Designing a helical minibinder against a DUF2283 domain-containing protein

How can a small helical protein grip a surface that mixes acidic side chains with aromatic and aliphatic ones? Carboxylates give up water reluctantly unless offered a polar partner, while nonpolar groups favor close packing. The strands and loops of this site, on a DUF2283 domain-containing protein from Methanobrevibacter sp., present both demands. All structures and binding effects here come from computation, not measurement, and may be mistaken.

Target sequence: MKLALTGGKEKMNGDNSLKWSYDYECDALFIHRIEDYDYEETVEMTCDVLMDFDTLLNPSAFEFLNASKIFKSDNGDLQNIEKIKIHVSINEDLIKLYVDIFTPDDKFNTINKFINDINAPSCEKDMFAS

Starting binder, 69 residues: SILEELKVLRDQAAELVRRSPTERTISLLNAVADFVAAAEAGLKTVQEMKNAFKDLARHARTFKSAIDN

Predicted starting complex, target first:
């Protein structure tokens, strides 16, 4: 929720922790933490949706193969991404990944679930790229 | 883990030096500390290889997916 203006001080939009790259020819979207992290493990949620975890089992990167099909976007839409919102929900049983992609005119999303067989710690986490 | 146990031994050697600062106790502390540092450097190298391999694996998946479609 955005607060009202506070006299011209900047208090917004310092919280982006992710960036992305889209390979148009291969139709692959890769979203990852801006800060370097130490890789531990990848979970294949499907053969086309993969999620990386760091050595503390924090969600750290998200990979989408055949991305236009997964997000049900038109050719070229994913070249014009303005913002991405990711919500990760982990409990003892499941890892759930929610991705919202915003372009100037459209919003695309996907939801993926996978069994938490890596014993990732429970969390609810919002992560952003713009 | 073995590295955590070695760090405990380093801390114990440091306490021994505080109680009895002799050439022998100081040499023991230095030897343990050097070994811990070398072990940590080796673990860092393995981690760097894991980080690099995950990037390679991702690129390989991208190319394979493009070929399969």
């Amino acid at each position: 929720m955005k607060l009202a203006l506070t006299g011209g001080k900047e208090k917004m939009n310092g919280d982006n922790s992710l960036k992305w790259s889209y390979d148009y020819e291969c139709d692959a979207l890769f979203i990852h933490r801006i800060e370097d992290y130490d890789y531990e493990e990848t979970v294949e949620m499907t053969c086309d949706v993969l999620m990386d975890f760091d050595t503390l089992l924090n969600p750290s990167a998200f990979e989408f193969l055949n991305a236009s099909k997964i997000f049900k976007s038109d050719n070229g839409d994913l070249q014009n991404i303005e913002k991405i919102k990711i919500h990760v929900s982990i409990n003892e049983d499941l890892i759930k990944l929610y991705v919202d992609i915003f372009t100037p005119d459209d919003k695309f999303n996907t939801i993926n679930k996978f069994i938490n067989d890596i014993n990732a710690p429970s969390c609810e986490k919002d992560m952003f790229a713009s | 883990s073995i590295l955590e146990e070695l760090k405990v031994l380093r801390d114990q050697a440091a306490e021994l030096v505080r109680r009895s600062p002799t050439e022998r106790t100081i040499s023991l502390l230095n030897a343990v500390a050097d070994f811990v540092a070398a072990a940590e450097a080796g673990l860092k190298t393995v981690q760097e290889m894991k980080n690099a391999f995950k990037d390679l694996a991702r690129h390989a998946r991208t190319f394979k997916s493009a070929i399969d479609n």

The starting binder meets the target mainly through its third helix. Each mutant is compared with the parent sequence, meaning the best design up to that point.

What happens when binder arginine 58 to lysine, arginine 61 to isoleucine, phenylalanine 63 to histidine and serine 65 to alanine are combined in helix 3? The mutant scores far below the parent sequence, with no reliable bound structure. Previously, Arg58 lay against target Phe30 and Glu63, Arg61 touched target Leu50 and paired with that same glutamate, and Ser65 met target Leu65. Isoleucine cannot form a salt bridge, a plausible cost, but no single substitution can be blamed.

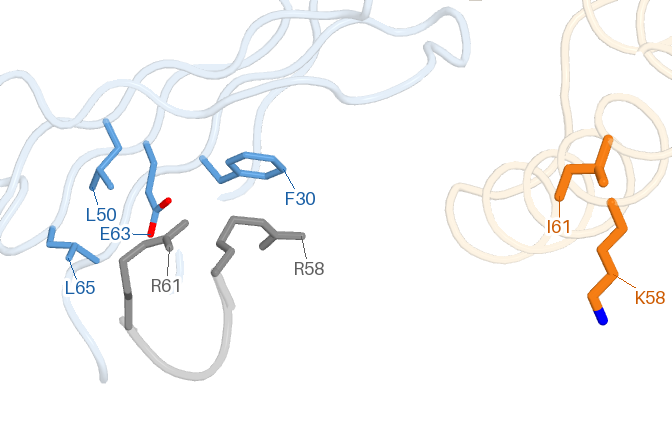
Binder arginine 61 to isoleucine and arginine 58 to lysine are overlaid on the earlier pose, with old side chains gray, new ones orange, and target Phe30, Leu50, Glu63 and Leu65 blue. Throughout, dashed lines are the polar contacts of just the one model drawn; the text follows the consensus of the predictions, so the two can differ.

How does helix 3 take glutamine 47 to histidine, lysine 50 to tyrosine, arginine 61 to tyrosine and alanine 66 to isoleucine? Together they are predicted to impair binding severely, leaving the placement uncertain. Binder Gln47 hydrogen-bonded to the target Tyr39 backbone, and binder Ala66 rested on target Cys26. The tyrosines remove the charges that paired with target Glu40 and Glu63, which may contribute.

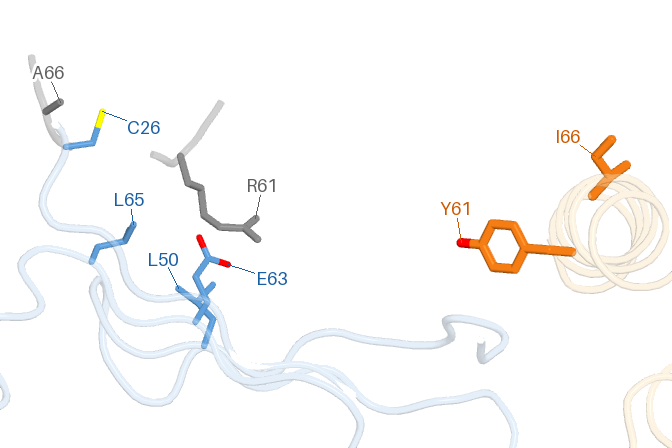
Binder arginine 61 to tyrosine and alanine 66 to isoleucine are overlaid on the earlier pose near target Cys26, Leu50, Glu63 and Leu65.

What does arginine 58 to phenylalanine do alone? It is computed to be highly unfavorable, and no dependable pose emerges. A ring might suit target Phe30, but it offers no charge to target Glu63, and the arginine touched both.

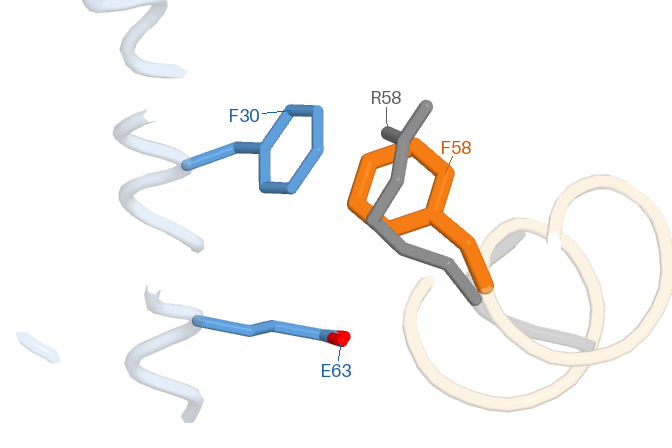
Binder arginine 58 to phenylalanine is shown with target Phe30 and Glu63.

What about leucine 56 to methionine, also in helix 3? Predicted binding is about unchanged. Neither side chain consistently reaches the target, though binder Lys54 loses its contact with target Tyr37. The parent sequence stays.

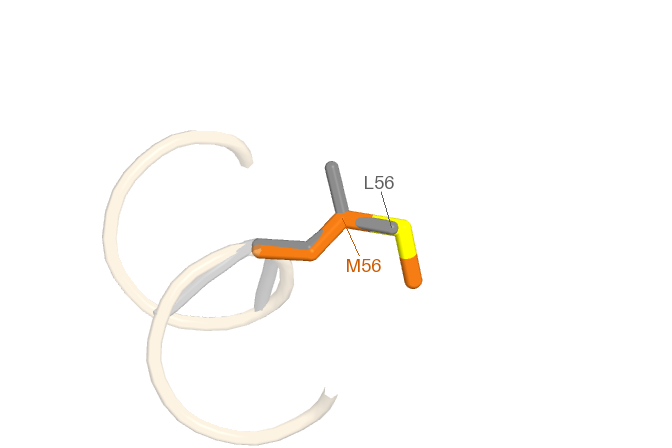
Binder leucine 56 to methionine is shown, with no target residue close enough to draw.

How does serine 20 to alanine, in a binder loop, compare? It scores about level with the parent sequence and is not kept. Neither residue has a lasting target contact, so the hydroxyl appears dispensable.

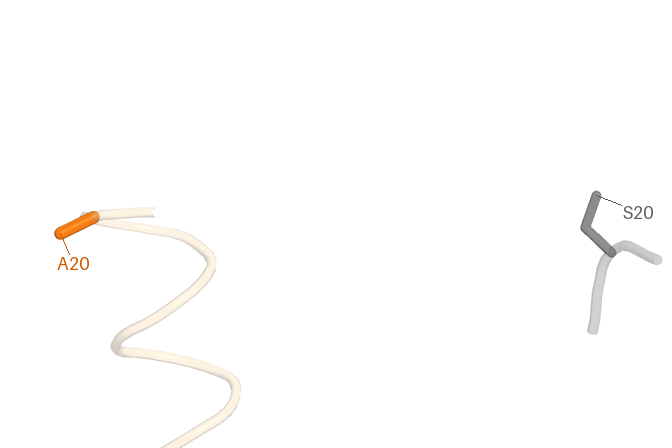
Binder serine 20 to alanine is shown with the old binder overlaid on the new pose and no target residue nearby.

What follows from serine 27 to asparagine and alanine 38 to glycine in helix 2, plus methionine 49 to glutamine and lysine 54 to glycine in helix 3? The modelled interface improves greatly, and this mutant becomes the parent sequence. Of these positions, only 54 touches the target: lysine lay against Tyr37 and Tyr39, whereas glycine just grazes Tyr39. Binder Arg24 gains a salt bridge to target Asp23 and binder Thr62 reaches target Ala28, while binder Asn51 loses its hydrogen bond to target Asp38. A shorter residue may let the helix settle differently, but the credit belongs to the group.

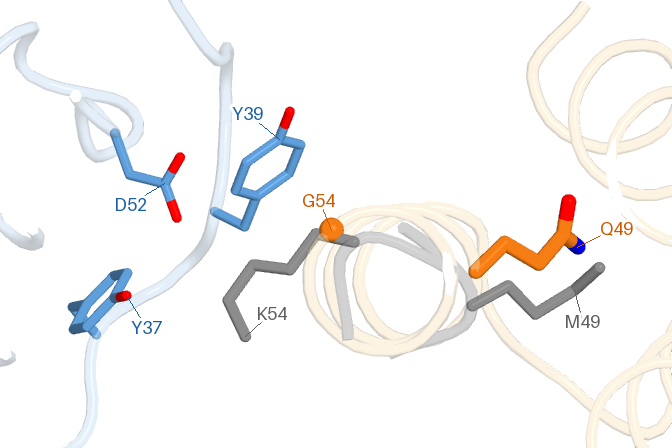
Binder lysine 54 to glycine and methionine 49 to glutamine are shown with target Tyr37, Tyr39 and Asp52.

What does leucine 56 to methionine do in this new background? It now scores far below the parent sequence and yields no trustworthy complex. Leu56 still had no stable target contact, so contacts do not explain this. A substitution's predicted effect can depend on the surrounding sequence.

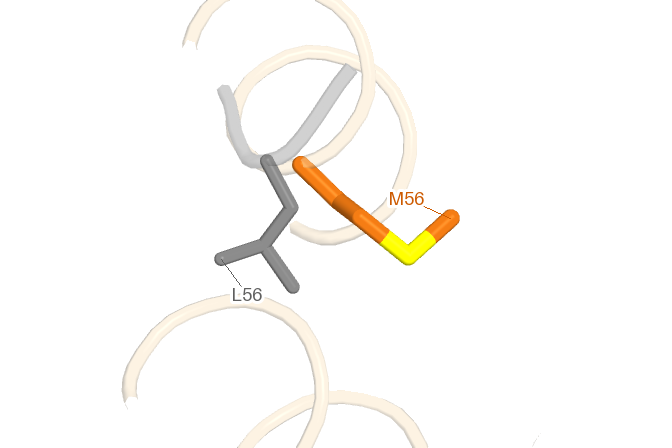
Binder leucine 56 to methionine appears in the new background, with no target residue in range.

What is the effect of glutamine 12 to leucine in helix 1? It is predicted to boost binding and is carried forward. Neither residue steadily contacts the target. Leucine favors helices and might stabilize the binder's fold, though that is conjecture.

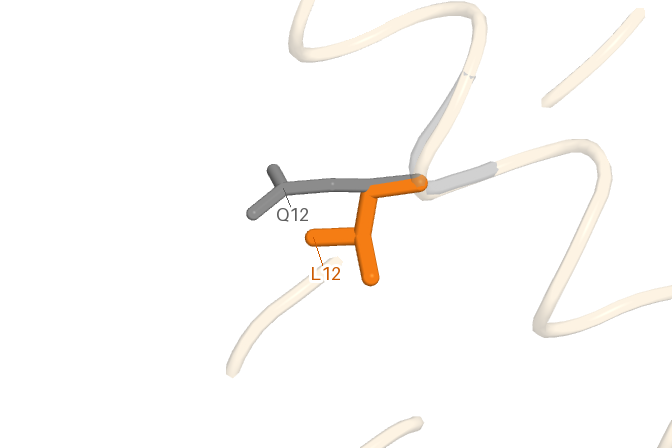
Binder glutamine 12 to leucine is shown with the old binder overlaid on the new pose and no target residue nearby.

How does alanine 66 to phenylalanine fare, near the end of helix 3? The modelled interface deteriorates sharply. The ring keeps alanine's contact with target Cys26 and adds Glu25. However, binder Arg24 gives up its bridge to target Asp23 and touches Cys26, while binder Thr62 leaves target Ala28. The added bulk probably disturbs the fit around this target loop.

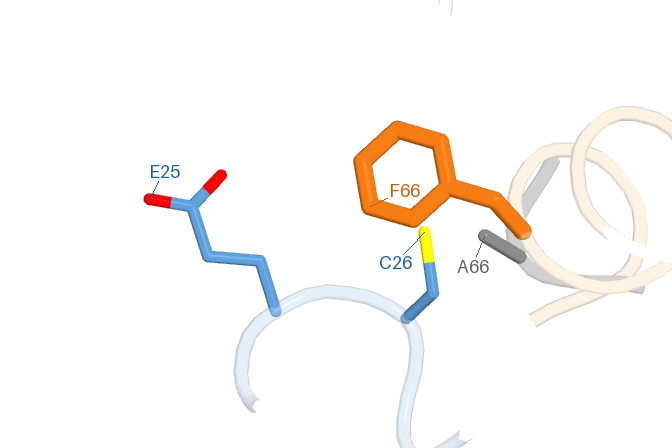
Binder alanine 66 to phenylalanine is shown with target Glu25 and Cys26.

What results from arginine 58 to tyrosine? It is predicted to diminish binding greatly, with no credible pose. Tyrosine adds a hydrogen-bond donor to the ring, yet apparently cannot replace arginine against target Phe30 and Glu63.

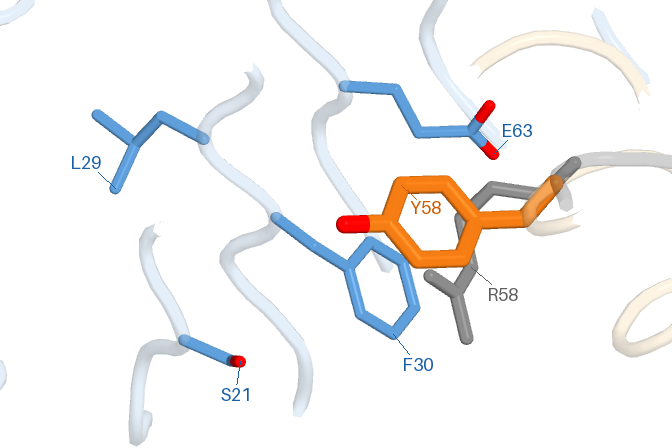
Binder arginine 58 to tyrosine is shown with target Ser21, Leu29, Phe30 and Glu63.

And arginine 58 to lysine, on its own? This is computed to be strongly unfavorable, and the binding geometry is again unresolved. Lysine retains the charge, so charge alone seems insufficient. Arginine's flat guanidinium group may be what suits both the ring of target Phe30 and the carboxylate of target Glu63.

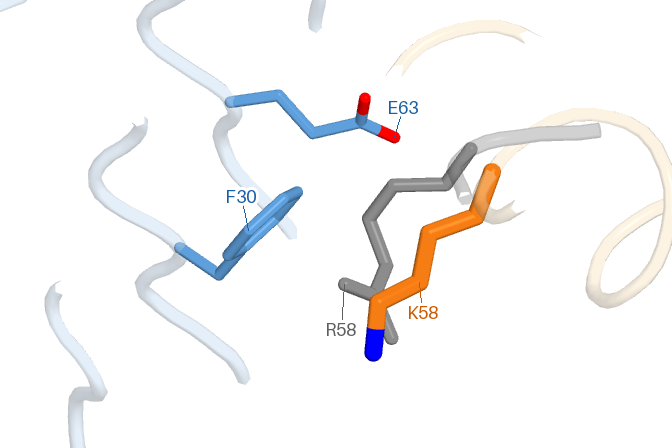
Binder arginine 58 to lysine is shown with target Phe30 and Glu63.

What comes of leucine 28 to alanine in helix 2, with asparagine 51 to aspartate, arginine 58 to serine and threonine 62 to tyrosine in helix 3? The mutant scores far below the parent sequence and cannot be placed reliably. Losing Arg58 could suffice. In addition, aspartate brings negative charge to where Asn51 bonded to the target Tyr39 backbone, and tyrosine adds bulk where Thr62 met target Cys26 and Ala28. These effects cannot be separated.

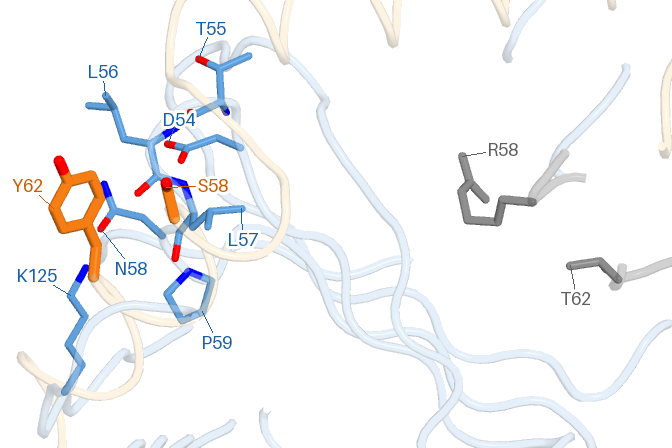
Binder threonine 62 to tyrosine and arginine 58 to serine are overlaid on the earlier pose, with target residues including Asp54, Thr55, Leu56 and Leu57.

Where does glycine 54 to isoleucine lead? It is predicted to impair binding heavily, leaving no well-defined complex. Glycine only brushed target Tyr39, and a branched side chain may crowd that ring. The original lysine did permit a pose, so shape or background may matter as well as size.

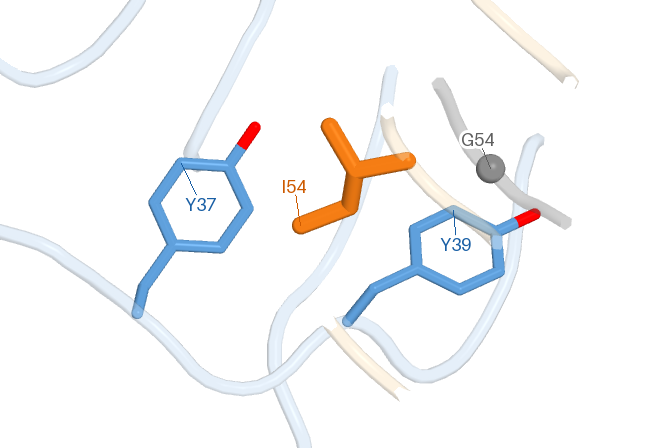
Binder glycine 54 to isoleucine is overlaid on the earlier pose beside target Tyr37 and Tyr39.

How does arginine 61 to glutamine compare? It is computed to be very unfavorable, with no convincing pose. Arginine lay on target Leu50 and formed a salt bridge with target Glu63. Glutamine is shorter and neutral, suggesting that reach, charge or both are needed.

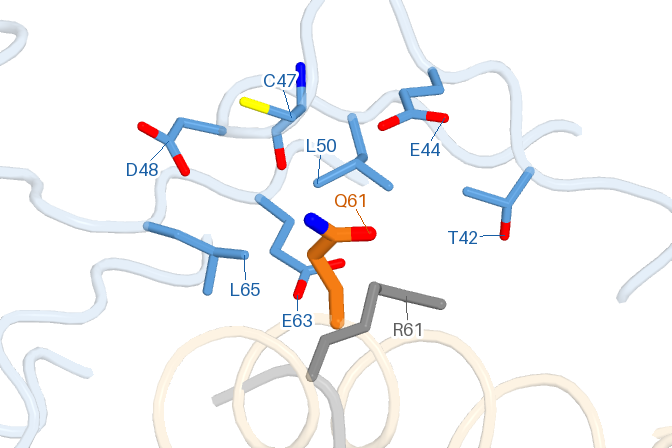
Binder arginine 61 to glutamine is overlaid on the earlier pose, with target residues including Leu50, Glu63 and Leu65.

What does phenylalanine 53 to leucine do in helix 3? The modelled interface deteriorates markedly. The ring's light contact with target Tyr39 disappears. Binder Lys50 gains packing against target Glu40, but binder Arg24 loses its bridges to target Asp23 and Glu25. Phe53 may therefore help position the helices.

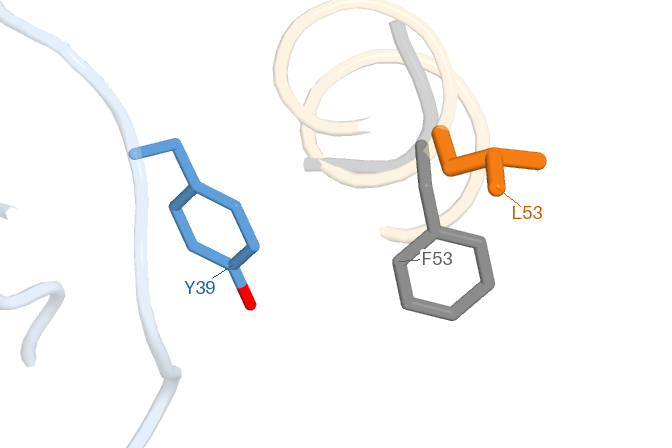
Binder phenylalanine 53 to leucine is shown with target Tyr39.

What about phenylalanine 63 to leucine, further along that helix? It is predicted to boost binding greatly and joins the parent sequence. In the preceding design the ring had come to rest on target Cys26, which leucine only skims. Binder Asn51 also regains its hydrogen bond to target Asp38. The smaller side chain may allow better seating along the helix.

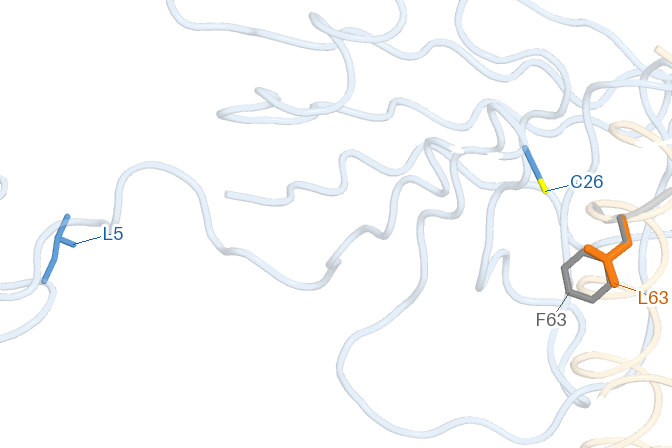
Binder phenylalanine 63 to leucine is shown with target Leu5 and Cys26.

What is the effect of lysine 50 to methionine? The mutant scores far below the parent sequence. Methionine is similarly long but uncharged, and it exchanges the salt bridge to target Glu40 for contact with target Tyr39. Binder Arg24 loses its bridges and binder Asn51 its bond to target Asp38, suggesting that the lysine helps anchor the wider interface.

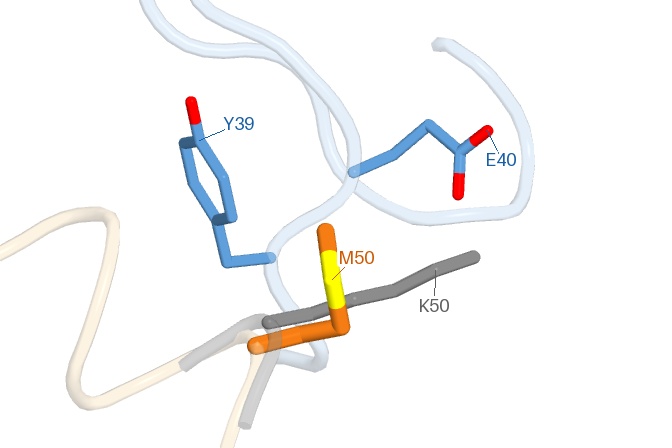
Binder lysine 50 to methionine is shown with target Tyr39 and Glu40.

The best design overall carries Leu12, Asn27, Gly38, Gln49, Gly54 and Leu63. It scores far above the start, and its interface is predicted with confidence.

Final binder: SILEELKVLRDLAAELVRRSPTERTINLLNAVADFVAGAEAGLKTVQEQKNAFGDLARHARTLKSAIDN

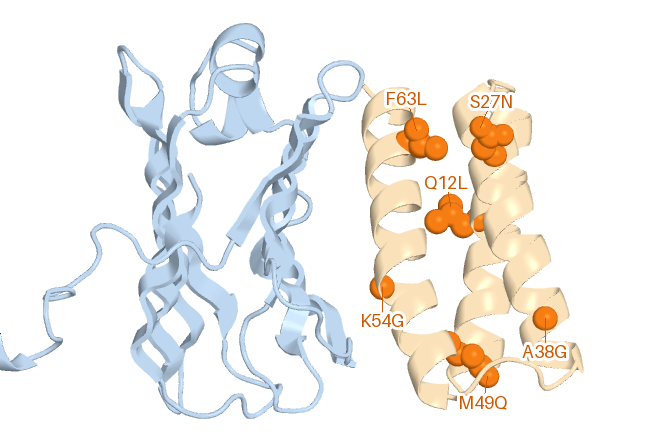
The final complex shows the target in pale blue and the binder in pale orange, with side chains that differ from the start as orange spheres.

What, then, does this target want? The predictions favor positive side chains facing its acids: binder Arg24 at target Asp23 and Glu25, Lys50 at target Glu40, and Arg61 at target Glu63. Binder position 58 favors arginine specifically, against target Phe30 and Glu63. Binder Gln47 and Asn51 supply amides for the target Tyr39 backbone, and Phe53 supplies a ring beside that tyrosine. Binder Ser65 and Asn69 meet target Leu65 and Asn66, though neither was tested alone.

Elsewhere the predictions favor restraint in size, with binder Gly54 near target Tyr39, and binder Thr62, Leu63 and Ala66 around target Cys26. They argue against branched bulk at binder position 54, a ring at 66, and trading salt bridges for nonpolar contact. Even residues away from the target, such as binder Leu12 and Leu56, can shift predicted binding and need rechecking as the sequence changes.